Side Chains at the Interface of a Minibinder and tRNA Dimethylallyltransferase

Our starting design is a 64-residue minibinder with three helices, set against a tRNA dimethylallyltransferase from Bacteroidota.

The target: MANFQISSLANKNIIKTLITIVGPTAIGKTALAIEVAKAYDTAIISADSRQFYREMAIGTAKPSRMELQAAPHFFIDSLSILDDYSAGDFEREALAKLDDLFSYKNVVVMVGGSGLFINAVCEGLDELPRPLPGIRESLNEQYKERGLTFIQEELKRKDPDYYQEVDIHNPQRIIRALEVYESTGKPFSFFRRDKSNPRPFQILKIGLNTERSVLYNRINKRVDLMMQQGLLEEVKMLIPYKKRPPLLTVGYAELFDYLDGKYTLEAAVDKIKQHTRQFAKRQITWFKKDNATHWFEPSQSTEIISFLTDTLK

The starting binder: MVWNLTEEELKEALEEFKKLHPDESDWDDLYDYFHDLLEEKYADFNVYWEEIDIIISKLVDDAL

Predicted starting complex, target first:
Amino acid sequence: MANFQISSLANKNIIKTLITIVGPTAIGKTALAIEVAKAYDTAIISADSRQFYREMAIGTAKPSRMELQAAPHFFIDSLSILDDYSAGDFEREALAKLDDLFSYKNVVVMVGGSGLFINAVCEGLDELPRPLPGIRESLNEQYKERGLTFIQEELKRKDPDYYQEVDIHNPQRIIRALEVYESTGKPFSFFRRDKSNPRPFQILKIGLNTERSVLYNRINKRVDLMMQQGLLEEVKMLIPYKKRPPLLTVGYAELFDYLDGKYTLEAAVDKIKQHTRQFAKRQITWFKKDNATHWFEPSQSTEIISFLTDTLK
Amino acid sequence: MVWNLTEEELKEALEEFKKLHPDESDWDDLYDYFHDLLEEKYADFNVYWEEIDIIISKLVDDAL
């Protein structure tokens, strides 16, 4: 019950909150997202870039029909593999969807494992310019010829702010920063400090993780299940499009290689499992860099709901 | 986006890693240690792992 007379000043600025649920593939993000969405009577924005595509169903482990019916989902089956789509496109479209949803919801859930796409919505994209060919090779030759002190002095002169920040005994970081300068005419520190795109909503980050052996067993079993569900048949129907960027991903690329005669089927399936474990490692590394994320085991849904209730009072 | 590690940088890092972990024989452990070494070396420059994991997989396979 809103008490306008007593709390009118406190209530006029109701803070809109985006709850992000992140974690590696196979961890159980979808089930948690549905629980949270039901608890807040709200919708789910999917940030899994492979699940955008209508043609890629089995190999992307999309939510089941039952799961999709359990709460409103956006950005699943929203594109064809024939469409071009970038993280910047997702940023614009997801922010527009959030503006609409926040007109009648105080909480929205975003769930996914695509770190670049999640970051695009939460903070915006922070891209460096494209490097010019040959510059890194030239800098490495200068380092080998003239030593660490030389590249330290070059960095001090060309990017003094980064020089004061970086471990100057790390030549790889010095060379990368000098490559930015030589490619763009601007120091690396210039590109790092232009981060000032605050969002008109608060962001509360929930991360799911578990012990590696448990996660990898889940991954391996899910790949076997995908094969049983007809992943090879799905891939066969997509052969005409195998060069399209969405299909260059784990689960599809290996089976195209099998169909091209590069592997036995058993070897291709083993590669899918291996590459999916690599993917999970990349996802964990990405999300662990954010100190604002609150980490839980997938079995802790009750604790997560309690935490959200206490935090969002 | 093309601001990433070169094959030469990956090979150099693998040689450094082999000196640190000469007895490692588990594929996932070797990959994870190598991944973490690369992340540490390039922490300020966000590695785009999807683009280089094909090369890394071959390097780890060859190391075993």
């Amino acid at each position: 019950m809103a008490n306008f007379q007593i709390s009118s000043l406190a209530n006029k600025n109701i803070i809109k909150t985006l709850i992000t649920i992140v974690g590696p593939t196979a961890i159980g993000k979808t089930a948690l997202a549905i629980e949270v969405a039901k608890a807040y009577d709200t919708a789910i924005i999917s940030a899994d870039s492979r699940q955008f595509y209508r043609e890629m169903a089995i190999g992307t482990a999309k939510p089941s029909r039952m799961e999709l019916q359990a709460a409103p989902h956006f950005f699943i089956d929203s594109l064809s593999i024939l469409d071009d789509y970038s993280a910047g496109d997702f940023e614009r479209e997801a922010l527009a969807k959030l503006d609409d949803l926040f007109s009648y919801k105080n909480v929205v859930v975003m769930v996914g494992g695509s770190g670049l796409f999640i970051n695009a919505v939460c903070e915006g994209l922070d891209e460096l310019p494209r490097p010019l060919p040959g510059i890194r090779e030239s800098l490495n030759e200068q380092y080998k010829e003239r030593g660490l002190t030389f590249i330290q002095e070059e960095l001090k002169r060309k990017d003094p702010d980064y020089y004061q920040e970086v471990d100057i005994h790390n030549p790889q970081r010095i060379i990368r920063a000098l490559e930015v300068y030589e490619s763009t005419g601007k120091p690396f520190s210039f590109f790092r400090r232009d981060k000032s795109n605050p969002r008109p909503f608060q962001i509360l980050k929930i991360g799911l993780n578990t012990e590696r052996s448990v996660l990898y067993n889940r991954i391996n079993k899910r790949v076997d299940l995908m094969m049983q569900q007809g992943l090879l048949e799905e891939v066969k129907m997509l052969i005409p499009y195998k060069k399209r960027p969405p299909l260059l991903t784990v689960g599809y690329a290996e089976l195209f290689d099998y169909l091209d005669g590069k592997y036995t089927l058993e070897a291709a399936v083993d590669k899918i499992k291996q590459h999916t474990r690599q993917f999970a490692k990349r996802q964990i590394t990405w999300f662990k860099k954010d100190n604002a994320t609150h980490w839980f085991e997938p079995s802790q849904s009750t604790e997560i709901i309690s935490f959200l209730t206490d935090t969002l009072k | 986006m093309v601001w990433n590690l070169t094959e030469e940088e990956l090979k150099e890092a693998l040689e450094e890693f082999k000196k640190l972990h000469p007895d490692e024989s588990d594929w996932d452990d070797l990959y994870d240690y190598f991944h973490d070494l690369l992340e540490e070396k390039y922490a300020d420059f966000n590695v785009y792992w999807e683009e280089i994991d094909i090369i890394i997989s071959k390097l780890v396979d060859d190391a075993l």

The binder's second helix lies along the target's Gln278, Lys281 and Arg282, and its third reaches Lys271. Two binder loop residues, Trp3 and Phe45, rest on the target near Leu128 and Arg176, respectively. Every structure and binding change here is a computer's prediction, not an observation. Each mutant is compared with the parent sequence, meaning the best design up to that point.

The binder's Asp29, in the second helix, forms a salt bridge with the target's Arg212. With Asp29Glu, is binding tightened or loosened? Loosened, by the look of the prediction. Glutamate keeps the same salt bridge, so the contacts do not explain the loss, and aspartate stays.

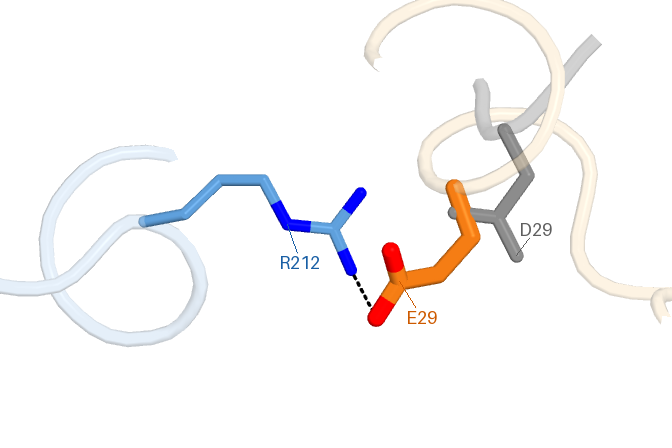
Asp29Glu beside the target's Arg212, with the old side chain gray, the new one orange and target residues blue. The close-ups each come from a single predicted structure, whose polar contacts are dashed; only those that persist from model to model count as bonds in the text.

Leu5, in the binder's opening loop, only grazes the target's Arg136 and Arg176. Assume Leu5Asn is introduced. Is binding predicted to drop? Yes, it is. Asparagine finds no lasting contact, the binder shifts, and its Asp29 loses the bridge to the target's Arg212. Perhaps this position matters through the shape of the loop. The swap is set aside.

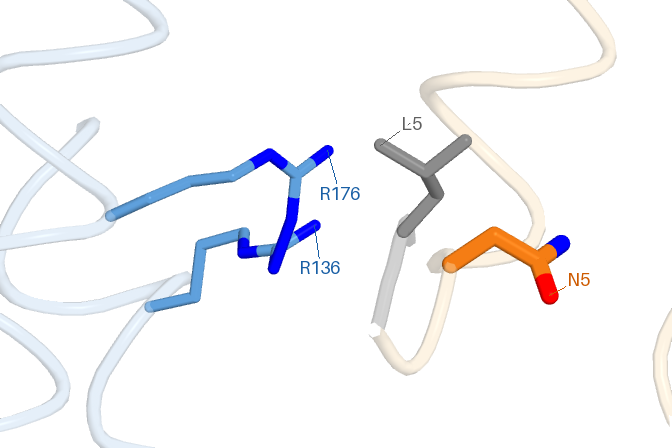
Leu5Asn near the target's Arg136 and Arg176.

The binder's loop residue Phe45 lies against the target's Arg173, Arg176, Ala177 and Phe188. Is Phe45Gly neutral as far as binding goes? No, it is predicted to be detrimental. Glycine merely brushes the target's Lys289. Removing the ring probably sacrifices packing and slackens the loop, and phenylalanine is kept.

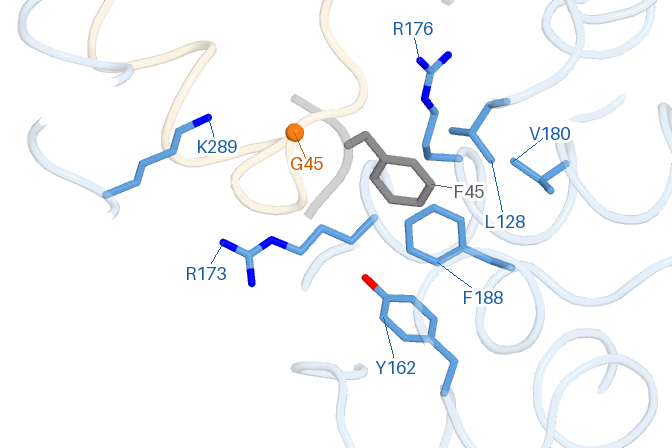
Phe45Gly among target residues including Arg173, Arg176, Phe188 and Lys289.

Tyr48, in the same binder loop, has no stable partner on the target. Does Tyr48Asp tighten binding or loosen it? It tightens it greatly, in the model. Aspartate sits against the target's Leu116, and the binder repositions, bringing its Trp27 onto the target's His275. An acid is no natural match for leucine, so the gain may come from the new seating that a smaller residue allows. This mutant becomes the parent sequence.

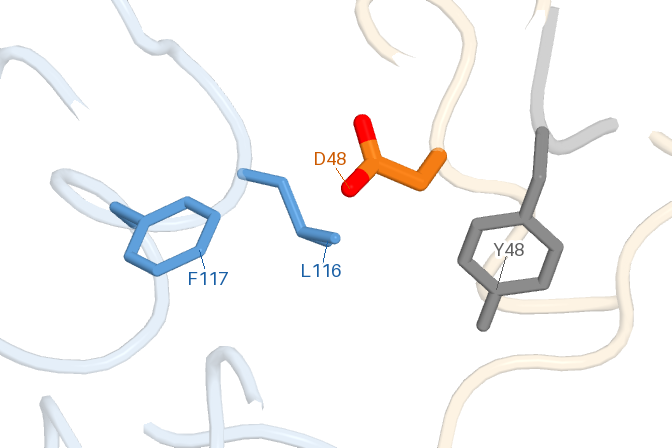
Tyr48Asp with the target's Leu116 and Phe117.

In this parent, the second helix's Lys41 hydrogen-bonds to the target's Asn170, Gln172 and Arg173. In the following loop, Asp44 pairs with the target's Arg173 and Arg192, and Asp48 touches its Leu116. Suppose Lys41Glu, Asp44Gln and Asp48Lys arrive together. Is binding expected to fall? Yes, sharply, and none is kept. The mutant cannot be placed reliably, so its contacts are unknown. Removing loop acids near an arginine-rich surface may be the cause, but no single swap can be blamed.

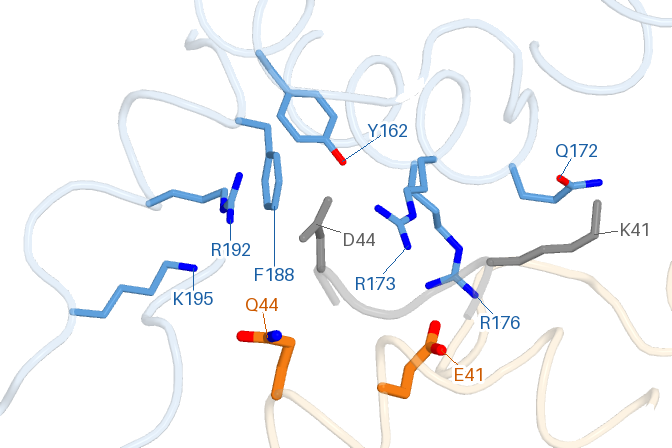
Asp44Gln and Lys41Glu, laid onto the parent's pose, near target residues including Gln172, Arg173 and Arg192.

Ser25, in the loop before the binder's second helix, makes no regular contact with the target. Is Ser25Lys a neutral change? Yes, predicted binding is about level. Lysine finds no partner either, presumably leaving its charge in solvent, and the parent sequence stands.

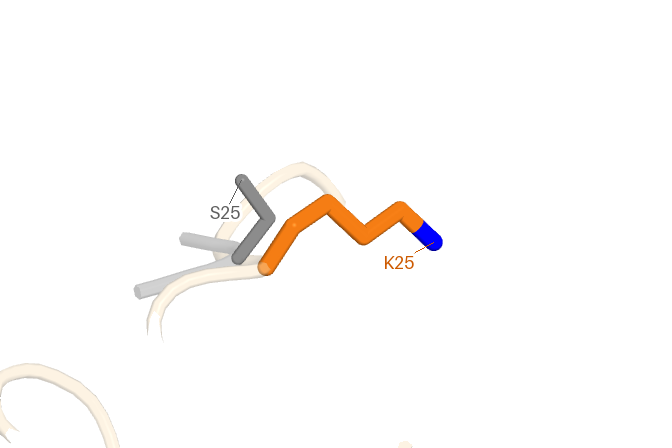
Ser25Lys, with no target residue near enough to draw.

The backbone of the binder's loop residue Asn4 hydrogen-bonds to the target's Arg136. The binder's Asp36, in the second helix, pairs with Arg282, and its Phe45 covers Arg173, Arg176 and Phe188. With Asn4Phe, Asp36Glu and Phe45Leu, is binding tighter or looser? Far looser, as computed, so all are dropped. The new residues at 4 and 36 lose hold of the target, while leucine meets its Leu128, Arg176 and Phe188. Lost polar bonds and the missing ring could each contribute.

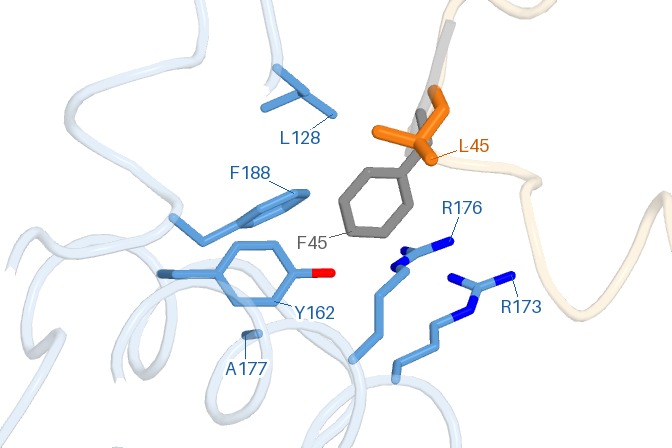
Phe45Leu among target residues including Leu128, Arg173, Arg176 and Phe188.

Trp3, in the binder's opening loop, nestles against the target's Leu128, Pro131, Arg176, Glu179 and Val180. If Trp3Gln is introduced, is binding predicted to drop? Yes. Glutamine holds on to none of them. This partly nonpolar patch seems to suit a broad ring better than a flexible amide, and tryptophan remains.

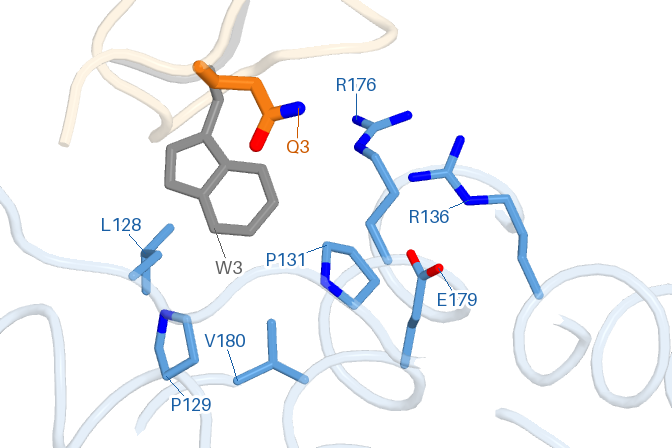
Trp3Gln beside target residues including Leu128, Pro131, Glu179 and Val180.

Besides Trp3 on that patch, consider the binder's Glu40, in the second helix, which bonds to the target's Arg173 through both backbone and charge. Ile54, in the third, fits against the target's Thr249, Val250, Ala253 and His275. Are Trp3Val, Glu40Asn and Ile54Tyr together neutral? No, they weaken predicted binding and are discarded. Valine is disengaged, asparagine hydrogen-bonds to Arg173 without a salt bridge, and tyrosine lies on the target's Leu248 and Ala253. Each gives up contacts, so the cost may be shared.

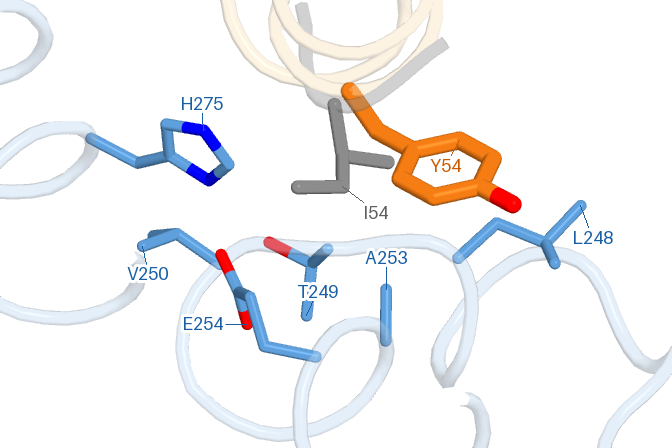
Ile54Tyr with target residues including Leu248, Val250, Ala253 and His275.

The binder's Leu5 still only skims the target's Arg136 and Arg176. With Leu5Pro, is binding tightened or loosened? Tightened, going by the prediction, and proline joins the parent sequence. It makes no persistent contact, and the binder's Glu40 even loses its salt bridge to Arg173, so contacts offer no explanation. Proline may restrain the loop in a useful shape, as asparagine would not.

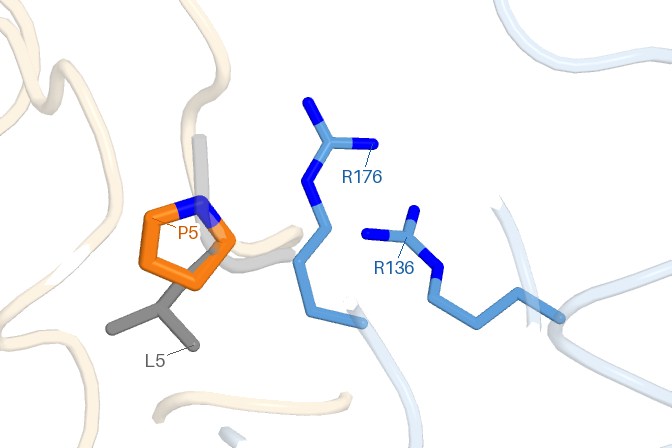
Leu5Pro near the target's Arg136 and Arg176.

The binder's Leu10, in the first helix, and Ser25 have no settled target partners, while Asp53, in the third helix, touches the target's Phe279. Assume Leu10Met, Ser25Lys and Asp53His are made. Does predicted binding drop? Yes, steeply, and the parent is retained. Histidine lies against the target's Arg282, the other two remain unengaged, and the binder shifts, losing the backbone hydrogen bond from its Met1 to the target's Asp126. Since Ser25Lys alone is about neutral in an earlier parent, the other swaps or their combination seem likelier causes.

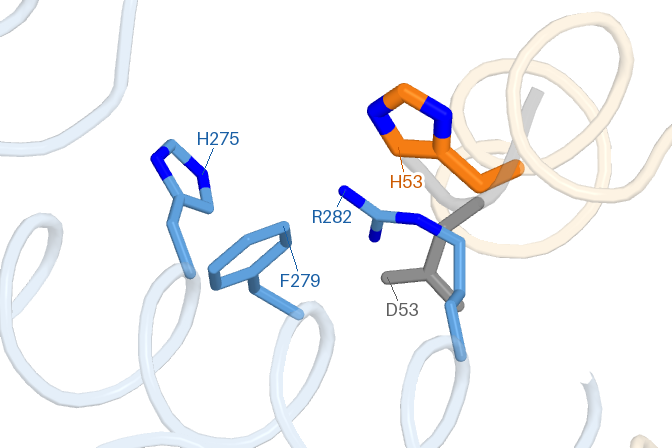
Asp53His with the target's His275, Phe279 and Arg282.

Glu9, in the binder's first helix, pairs with the target's Arg136, and the binder's Phe45 rests on Arg176. Glu50, in the third helix, hydrogen-bonds to the target's Ser114 and touches its Phe279. Is combining Glu9Gly, Phe45Tyr and Glu50Asp neutral for binding? No, it is computed to be harmful, and is not kept. Tyrosine stays on Arg176 and adds a hydrogen bond to Arg136, but glycine loses the salt bridge and the shorter aspartate keeps only Phe279. The losses plausibly outweigh the gain.

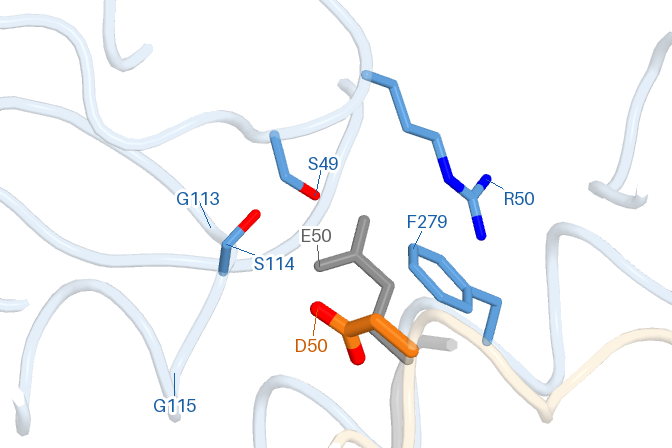
Glu50Asp near target residues including Ser49, Ser114 and Phe279.

The binder's Phe17, in the first helix, has no sustained target contact. Its loop residue Ala43 just reaches the target's Arg173, and its Asp53 still touches Phe279. With Phe17Val, Ala43Tyr and Asp53His, does binding tighten or loosen? It is predicted to tighten, and all three are carried forward. Valine stays off the interface, while tyrosine lies along Arg173 and hydrogen-bonds to it. Histidine bonds to the backbone of the target's His275 and presses on Gln278 and Phe279. These polar rings may help by combining packing with hydrogen bonding, but Asp53His also appears in a much poorer mutant, and no swap earns the credit alone.

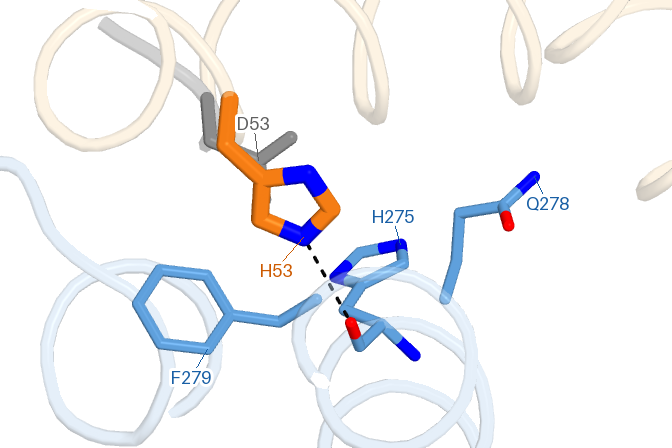
Asp53His with the target's His275, Gln278 and Phe279.

Ser57, in the binder's third helix, sits against the target's His275. Suppose it is swapped, giving Ser57Phe. Is binding predicted to drop? Yes, and serine stays. The ring reaches the target's Val250, His275, Gln278 and Phe279, but the binder's His53 leaves Gln278 and trades its backbone partner His275 for Val250. The added bulk probably crowds a well-placed neighbor.

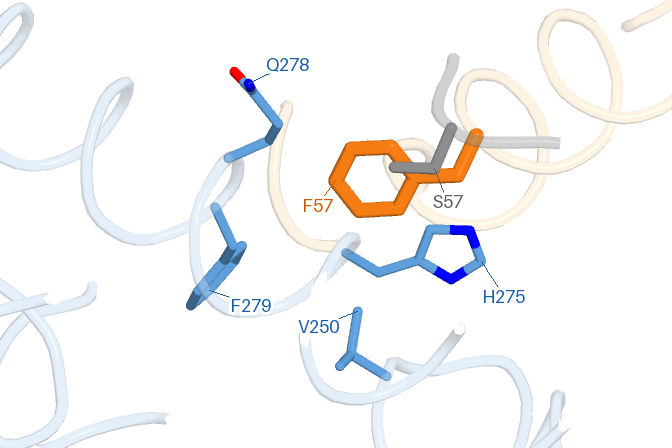
Ser57Phe among the target's Val250, His275, Gln278 and Phe279.

The best design of the series therefore carries Leu5Pro, Phe17Val, Ala43Tyr, Tyr48Asp and Asp53His, and is predicted to bind far better than the start.

Its sequence: MVWNPTEEELKEALEEVKKLHPDESDWDDLYDYFHDLLEEKYYDFNVDWEEIHIIISKLVDDAL

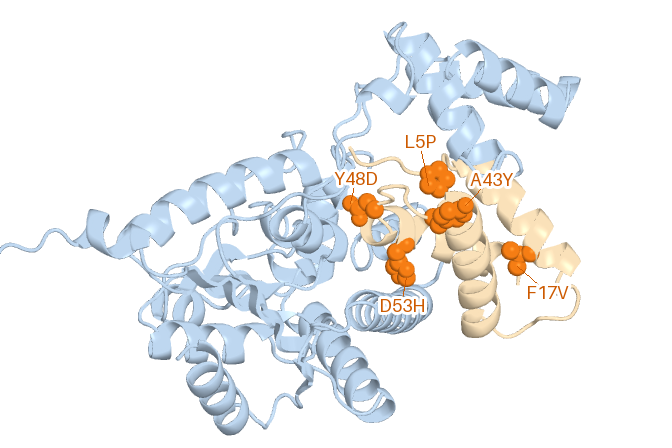
The whole final complex, with the target pale blue, the binder pale orange and side chains that differ from the start as orange spheres.

What, then, does this target want? The predictions favor aromatic rings at binder positions 3 and 45, beside the target's Arg176, along with aspartate over tyrosine at 48 and proline at 5. Single swaps support each of these. Tyr43 and His53 are favored only as a set with Val17. In the modelled interface, the binder's acidic Glu9, Asp32, Glu39 and Asp61 meet target arginines and lysines, its Glu50 reaches the target's Ser114, and its Trp27, Tyr31, Trp49 and Ile54 supply packing.

The predictions disfavor stripping the rings from 3 or 45, asparagine at 5, glutamate at 29 and a bulky ring at 57. Less certainly, because those swaps come in groups, they also disfavor removing the acids at 44 and 48 or shortening the one at 50.